# Mutating a nanobody against a nucleotidyl transferase domain

The target is a polymerase nucleotidyl transferase domain-containing protein from Candidatus Acetothermia bacterium, and the sequence used here may be just one domain of it.

Target sequence: MKLLPEEKDWLDSFIGGIRRSFPGALERVMVFGSKARDDANHDSDLDVLVVLRGNEELKSRIRLLGYDLALGKDVVPSIVVYTVQEIEQRREHRSAFVEAVEREGVVVS

The binder is a nanobody, with this starting sequence: QVQLVESGGGLVQAGGSLRLSCAASGFTNNNRFVAWYRQAPGKEREWVAAILFSEGLSKYADSVKGRFTISRDNAKNTVYLQMNSLKPEDTAVYYCFVMQKQRYWGQGTQVTVSA

Predicted starting complex, target first:
């Protein structure tokens, strides 16, 4: 997986921001989609899955943080946030999204 | 094709109010980040306010907190910027900005605040 320099800078800032603002909430962060498969188009967004230990109320705050950090940078994130429980439930129901992310996604935190 | 249409700009006296609108079309879902930026002549474009369109959670630049309110109407695919207690330093071209898979900018709407 190769990220553009601003994509890497954004990703590092985003992970750090989650840890500082919501200590103990982060279970993992994964890149998925075309960037993870190495078949990205030139205009591809950066698809990111954030997995939380259980604080569902933090989802919108984390998404807002991530988009806010992208302002003024040459990066277009697409941010999905699930709890561990939601990932497990969706896996049990054979979610195509969860199966694809677990097959093709790259853990980055 | 994605389109953003800003409206509601104009000339207003200091202390007055305006409401800007950004109507969006051509998006396939409501998972978008929407922001207002402004640019005065000779200055850098600056961020003013932002909202997660589907969730309604918002954030403001310090210079406009308590005076400006960003909101959205899901049914109309429209984001609003209510600007109260306007000051001459709020004079700028205001741009609607949307981030969803790509970056989209509106054409801008002029706000002029006279003393």
């Amino acid at each position: 997986m190769k990220l553009l320099p601003e994509e890497k800078d954004w990703l590092d800032s985003f992970i750090g921001g989650i840890r500082r603002s919501f200590p103990g909430a982060l279970e993992r962060v994964m890149v998925f989609g075309s960037k993870a498969r190495d078949d990205a188009n030139h205009d591809s967004d950066l698809d990111v899955l954030v997995v939380l230990r259980g604080n569902e109320e933090l989802k919108s705050r984390i998404r807002l943080l991530g988009y806010d950090l992208a302002l003024g940078k040459d990066v277009v994130p697409s941010i999905v946030v699930y709890t561990v429980q939601e990932i497990e439930q969706r896996r049990e129901h054979r979610s195509a999204f969860v199966e694809a992310v677990e097959r093709e996604g790259v853990v980055v935190s | 094709q994605v389109q953003l249409v800003e409206s509601g700009g104009g000339l207003v006296q200091a202390g007055g109010s305006l409401r800007l609108s950004c109507a969006a079309s051509g998006f396939t879902n409501n998972n978008r980040f929407v922001a207002w930026y402004r640019q005065a002549p000779g200055k850098e474009r600056e961020w003013v306010a932002a909202i997660l369109f589907s969730e309604g959670l918002s954030k403001y630049a310090d210079s406009v907190k308590g005076r400006f309110t960003i909101s959205r109407d899901n049914a109309k695919n429209t984001v609003y910027l209510q600007m109260n207690s306007l000051k001459p330093e709020d004079t700028a071209v205001y741009y609607c900005f949307v981030m969803q898979k790509q970056r989209y900018w509106g054409q801008g709407t002029q706000v002029t605040v006279s003393a």

The site centres on a helical stretch of the target, where greasy Leu64, Tyr67, Ala70 and Leu71 sit among polar Ser60, Arg61, Arg63 and Asp68. It continues through a loop carrying Lys73, Val75 and Val76 to Pro77 on a strand, and includes Asp45 on another loop.

Every structure and effect described here is a computer prediction, not a measurement. Each mutant is compared with its parent, the best design so far. Mutations come in pairs, so their individual effects can only be inferred. Numbering is sequential along each chain and follows no antibody scheme.

## M99L and R103M

Do M99L and R103M sacrifice binding strength?

Prediction: Yes, strength is sacrificed.

Both lie in CDR3. The binder's Arg103 hydrogen-bonds to the target backbone at Ala70, Lys73 and Val75, which methionine cannot do, while Leu99 loses methionine's contact with target Ala70. A new salt bridge from binder Lys101 to target Asp47 apparently fails to compensate.

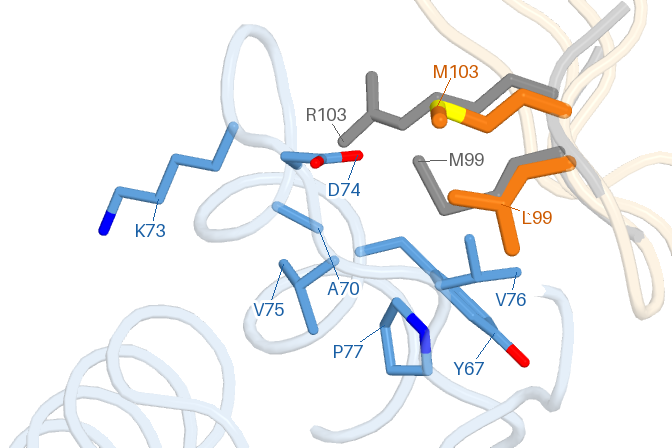
M99L and R103M near target Tyr67, Ala70 and Lys73 to Pro77, with old side chains gray, new ones orange and target residues blue. These views use one predicted model apiece and draw its polar contacts as dashes; the description keeps to bonds found in a majority of the models.

## N31D and K59T

What's the binding outcome of N31D and K59T?

Prediction: An improvement, and this mutant becomes the parent.

In CDR1, Asp31 turns a hydrogen bond with target Arg63 into a salt bridge. In CDR2, Thr59 gives up lysine's salt bridge to target Asp68 and rests against target Leu64. Either the new charge pair or the compact side chain beside a greasy residue could be responsible.

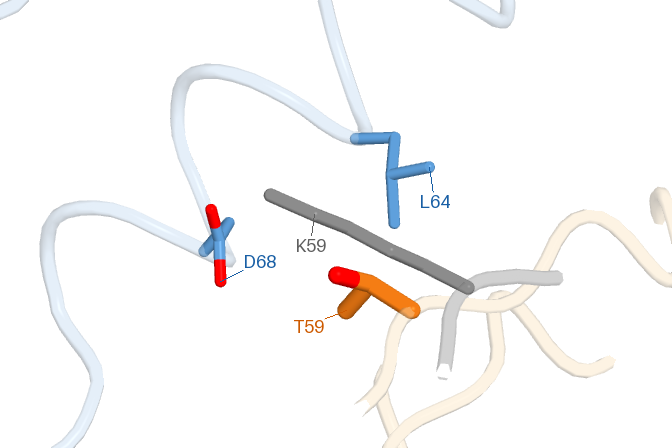
K59T beside target Leu64 and Asp68.

## E55D and K101G

What is the net effect on binding when the parent takes on E55D and K101G?

Prediction: A net loss.

Shortening the CDR2 acid to Asp55 trades a salt bridge with target Arg63 for a hydrogen bond to target Ser60. In CDR3, Gly101 has no side chain to continue lysine's pairing with target Asp45. Losing both charge pairs is a plausible cause.

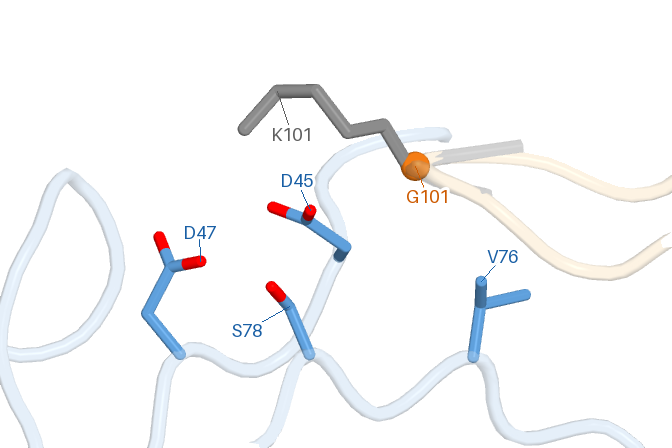
K101G near target Asp45, Asp47 and Val76.

## L52Y and M99L

Do L52Y and M99L cost binding strength?

Prediction: Yes, a great deal.

The parent's CDR2 Leu52 lies against target Arg63, Leu64 and Tyr67, and its Met99 reaches from Tyr67 to Pro77. Tyrosine may be too bulky here, but the mutant has no reliable modelled placement, so contacts cannot settle the matter.

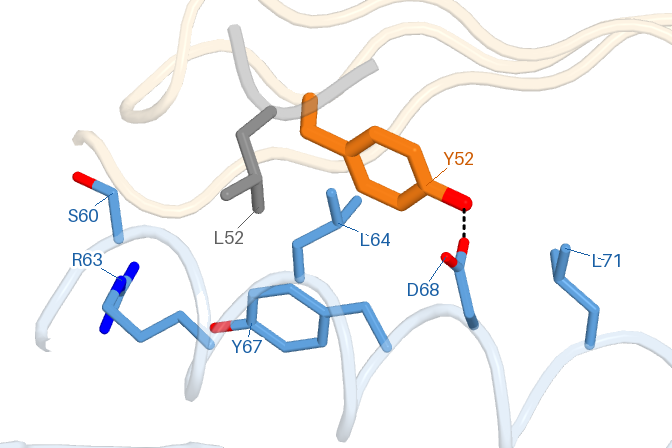
L52Y with target Arg63, Leu64 and Tyr67.

## K101S and R103K

How does binding fare with K101S and R103K?

Prediction: It is reduced.

Ser101 is too short and uncharged to keep the salt bridge to target Asp45. Lys103 retains a positive charge, yet drops the salt bridge that arginine makes with target Asp74 in this parent, bonding to the target's Lys73 backbone instead. CDR3 probably misses those charge pairs.

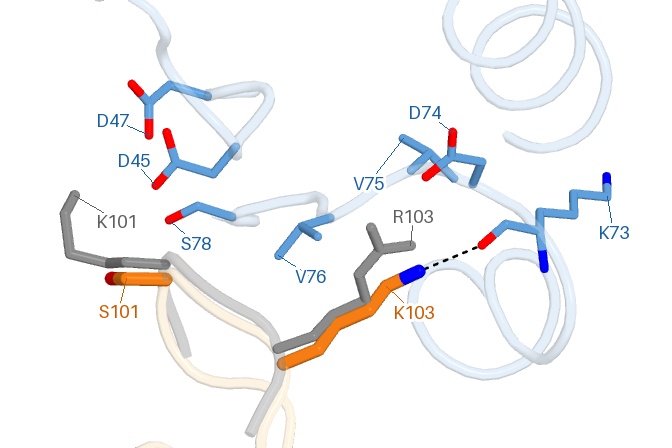
R103K and K101S near target Asp45, Lys73, Asp74 and Val76.

## A35I and L57E

What is the net effect on binding of adding A35I and L57E?

Prediction: A net gain, making this the new parent.

In CDR1, Ala35 only grazes target Leu71, whereas the larger Ile35 presses on target Leu64. In CDR2, the binder's Glu57 exchanges leucine's packing on target Arg61 and Leu64 for backbone and side-chain hydrogen bonds to target Ser60, and lies against target Lys59.

The nanobody shifts as well. Its Phe33 leaves target Leu71 and gains Ser60, Arg63 and Leu64, while its Asp31 loses the salt bridge to Arg63. The benefit may come from this whole rearrangement.

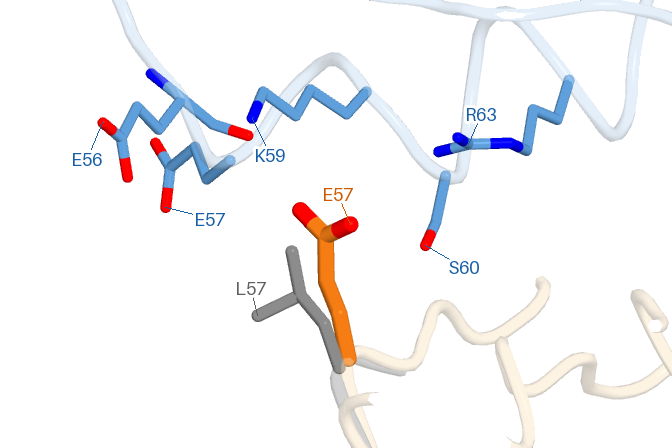
L57E near target Lys59, Ser60 and Arg63, with the old binder laid onto the new pose.

## T59R and F97G

Is binding strength given up with T59R and F97G?

Prediction: Yes, by a large margin.

Arg59 restores a salt bridge to target Asp68 but loses threonine's contacts with target Ser60 and Arg61. Gly97 removes the CDR3 ring that covers target Leu71. The binder moves, and its Ile35 slips from target Leu64 to Leu71, suggesting that added charge pairs cannot replace the parent's packing.

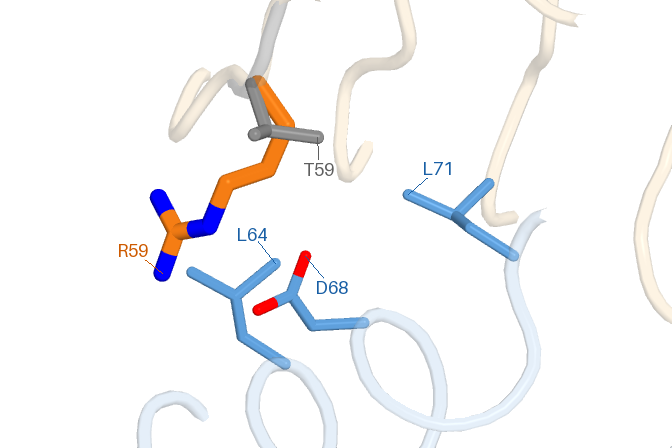
T59R near target Leu64, Asp68 and Leu71, with the old binder laid onto the new pose.

## F33Y and R103K

What's the binding outcome of F33Y and R103K?

Prediction: A large reduction.

Tyr33 keeps phenylalanine's contacts and adds a hydrogen bond to the target's Ser60 backbone. Lys103 still bonds to the target backbone, though at Leu71 in place of Val75. These contacts hardly explain the drop, although binder Glu57 does lose its backbone bond to Ser60.

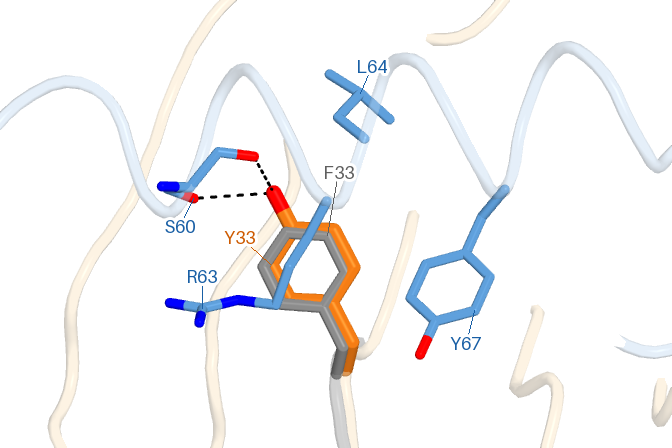
F33Y against target Ser60, Arg63, Leu64 and Tyr67.

## E57A and K101G

What is the net effect on binding when the parent acquires E57A and K101G?

Prediction: A large net loss.

Ala57 makes neither hydrogen bond to target Ser60, and Gly101 abandons the salt bridge to target Asp45. The pose shifts, taking binder Ile35 and Trp47 off target Leu64. Removing polar anchors at both ends of the site may unsettle the packing between them.

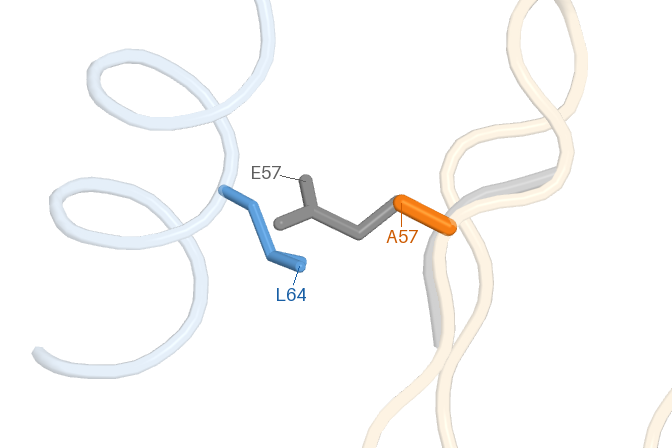
E57A near target Leu64, with the old binder laid onto the new pose.

## T59P and F97Y

Do T59P and F97Y sacrifice binding strength?

Prediction: Yes, heavily.

Pro59 holds on to target Leu64 but loses Ser60 and Arg61, and its rigid ring may strain the binder's backbone. Tyr97 still covers target Leu71, though it brings a hydroxyl to a greasy spot. Binder Met99 and Arg103 also lose contact with target Val76 and Ala70, respectively.

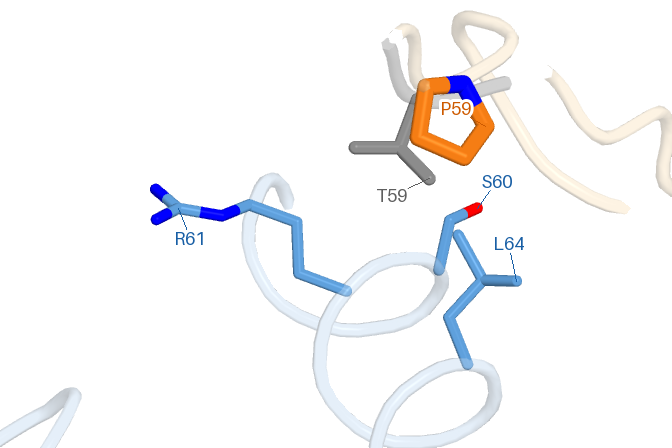
T59P beside target Ser60, Arg61 and Leu64.

## T59Q and R103W

What happens to binding with T59Q and R103W?

Prediction: It falls sharply.

Gln59 keeps threonine's packing and adds hydrogen bonds to the target backbone at Ser60 and Arg61. Trp103 lies on target Tyr67 and Leu71 but forfeits all of arginine's backbone bonds. That forfeit may outweigh the gains, especially as binder Glu57 also loses its backbone bond to Ser60.

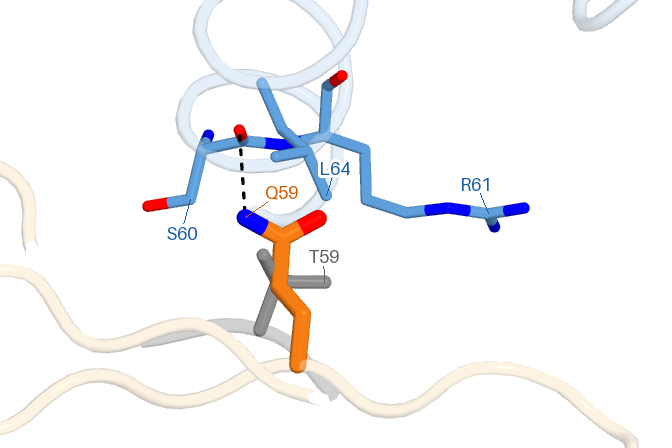
T59Q beside target Ser60, Arg61 and Leu64.

## L52W and T59F

Where do L52W and T59F leave binding overall?

Prediction: At a large net loss.

Trp52 stays on target Arg63 and gains a hydrogen bond to Ser60, while Phe59 loses target Leu64. Binder Phe33 comes away from Ser60 and Arg63, so the enlarged CDR2 side chains may be crowding their neighbours off the helix.

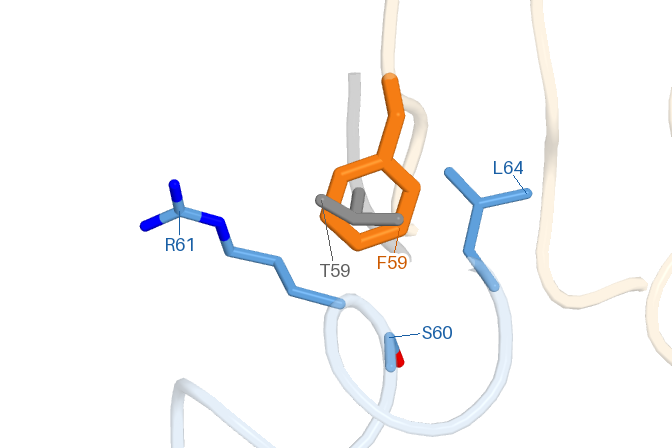
T59F near target Ser60, Arg61 and Leu64.

## E57N and K101N

Do E57N and K101N cost binding strength?

Prediction: No, strength is roughly preserved, and the parent stays.

Asn57 keeps the backbone hydrogen bond to target Ser60, though not glutamate's other contacts. Asn101 replaces the salt bridge to target Asp45 with a hydrogen bond. Charge seems dispensable at these positions when both polar links survive.

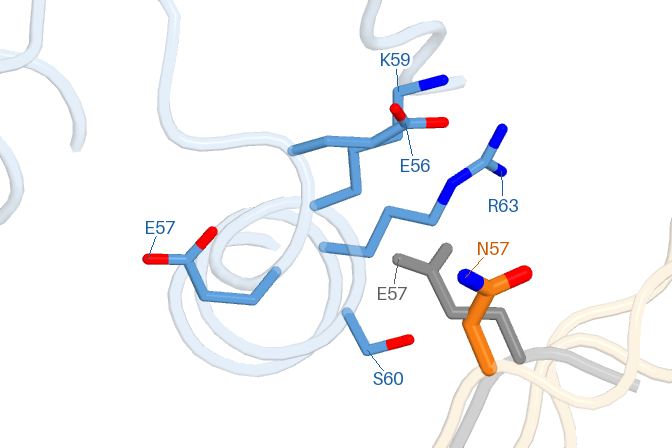
E57N near target Lys59, Ser60 and Arg63.

## F33W and S58L

What's the binding outcome of F33W and S58L?

Prediction: A steep reduction.

Trp33 loses target Leu64, while CDR2's Leu58, like the serine before it, merely brushes target Ser60. Binder Leu52, Glu57 and Thr59 each lose a contact with the helix, perhaps because the larger ring disturbs the fit.

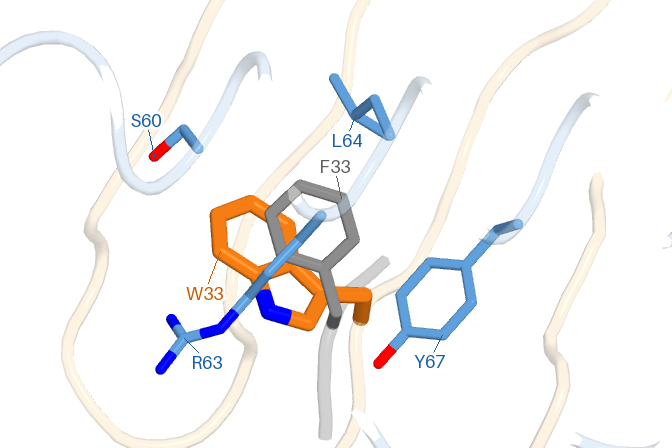
F33W with target Ser60, Arg63, Leu64 and Tyr67.

## F97Y and R103L

What is the net effect on binding of introducing F97Y and R103L?

Prediction: A large net loss.

Tyr97 adds polarity to the ring that covers target Leu71 in the parent, and leucine cannot donate Arg103's hydrogen bonds. The modelled pose is too uncertain to show what actually changes at the interface.

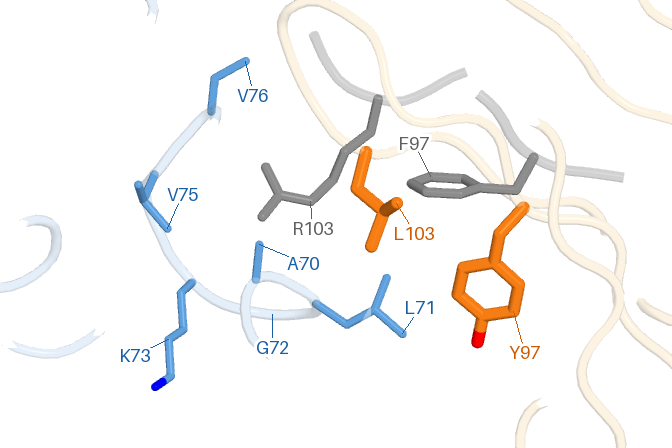
R103L and F97Y near target Ala70, Leu71, Lys73 and Val75.

## F33Q and R103I

Is binding strength sacrificed with F33Q and R103I?

Prediction: Yes, severely.

Gln33 bonds to the target's Ser60 backbone but keeps only Tyr67 among the ring's packing partners. Ile103 finds no stable contact at all. The mutant probably suffers from weakening its hold on both helix and loop.

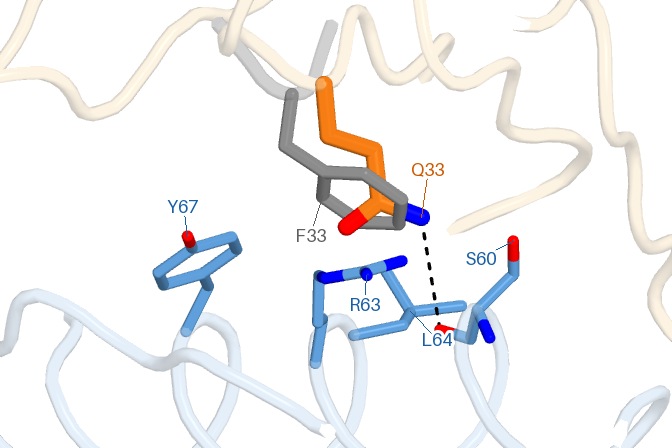
F33Q with target Ser60, Arg63, Leu64 and Tyr67.

## I35V and E57D

How does binding respond to I35V and E57D?

Prediction: With a large reduction.

Each side chain loses a carbon. Val35 still touches target Leu64, but Asp57 loses both hydrogen bonds to target Ser60. Asparagine is about as short and keeps the backbone bond, so length alone is an unlikely explanation.

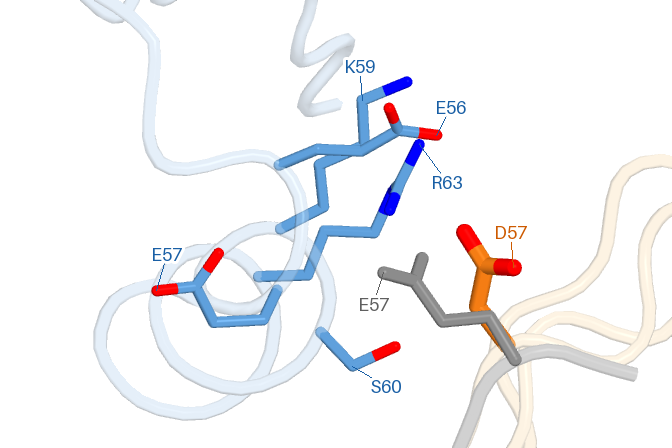
E57D near target Lys59, Ser60 and Arg63.

## E57G and M99W

What is the net effect on binding when the parent is given E57G and M99W?

Prediction: A large net loss.

Gly57 retains only the backbone bond to target Ser60. Trp99 keeps methionine's packing partners and adds a bond to the target's Pro77 backbone, while binder Leu52 leaves target Arg63. The contacts don't account for so large a drop, though glycine's flexibility or tryptophan's bulk might.

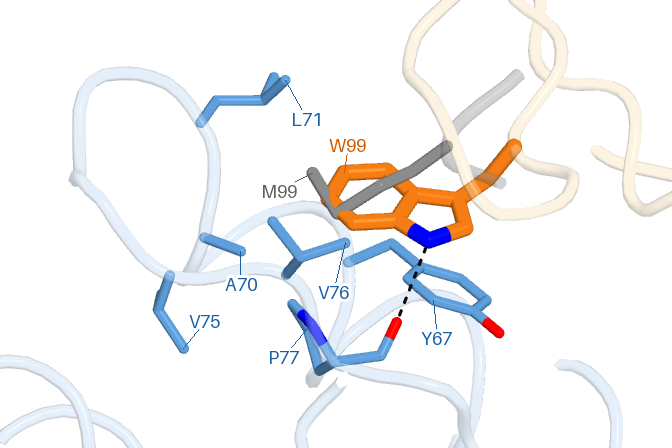
M99W against target Tyr67, Ala70, Val76 and Pro77.

## What this target wants

The best design carries N31D, A35I, L57E and K59T. It is predicted to bind far better than the start, with a confidently modelled interface.

Final sequence: QVQLVESGGGLVQAGGSLRLSCAASGFTNNDRFVIWYRQAPGKEREWVAAILFSEGESTYADSVKGRFTISRDNAKNTVYLQMNSLKPEDTAVYYCFVMQKQRYWGQGTQVTVSA

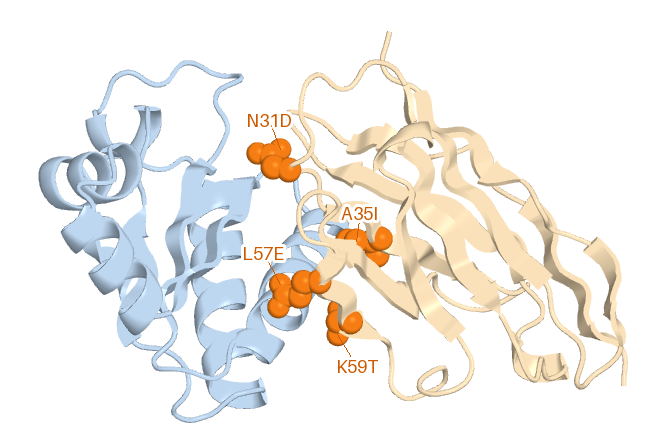
The final complex, with the target pale blue, the binder pale orange and side chains that differ from the start as orange spheres.

Along the helix, the predictions favor close, mostly hydrophobic packing. Binder Phe33, Ile35, Trp47 and compact Thr59 gather around target Leu64, and Leu52 rests on target Arg63. Binder Tyr37, Phe97 and Trp105 cover target Leu71, with Tyr37 also bonding to Asp68. Flexible Met99 spans target Tyr67, Ala70, Val76 and Pro77.

At the edges, they favor polar anchors. Binder position 57 suits glutamate bonded to target Ser60, and position 101 suits lysine paired with target Asp45, though asparagine at both is tolerated. Position 103 appears to need arginine, whose broad head group bonds to the target backbone at Ala70, Lys73 and Val75. Binder Asp31 is retained, but its salt bridge is absent from the final pose.

The predictions argue against larger rings at binder positions 33, 52, 59 and 99, glycine at 57, 97 or 101, and any of the tested replacements for Phe97 or Arg103, bearing in mind that each came with a second mutation. An extra hydrogen bond or salt bridge is not expected to help much if it costs the surrounding fit.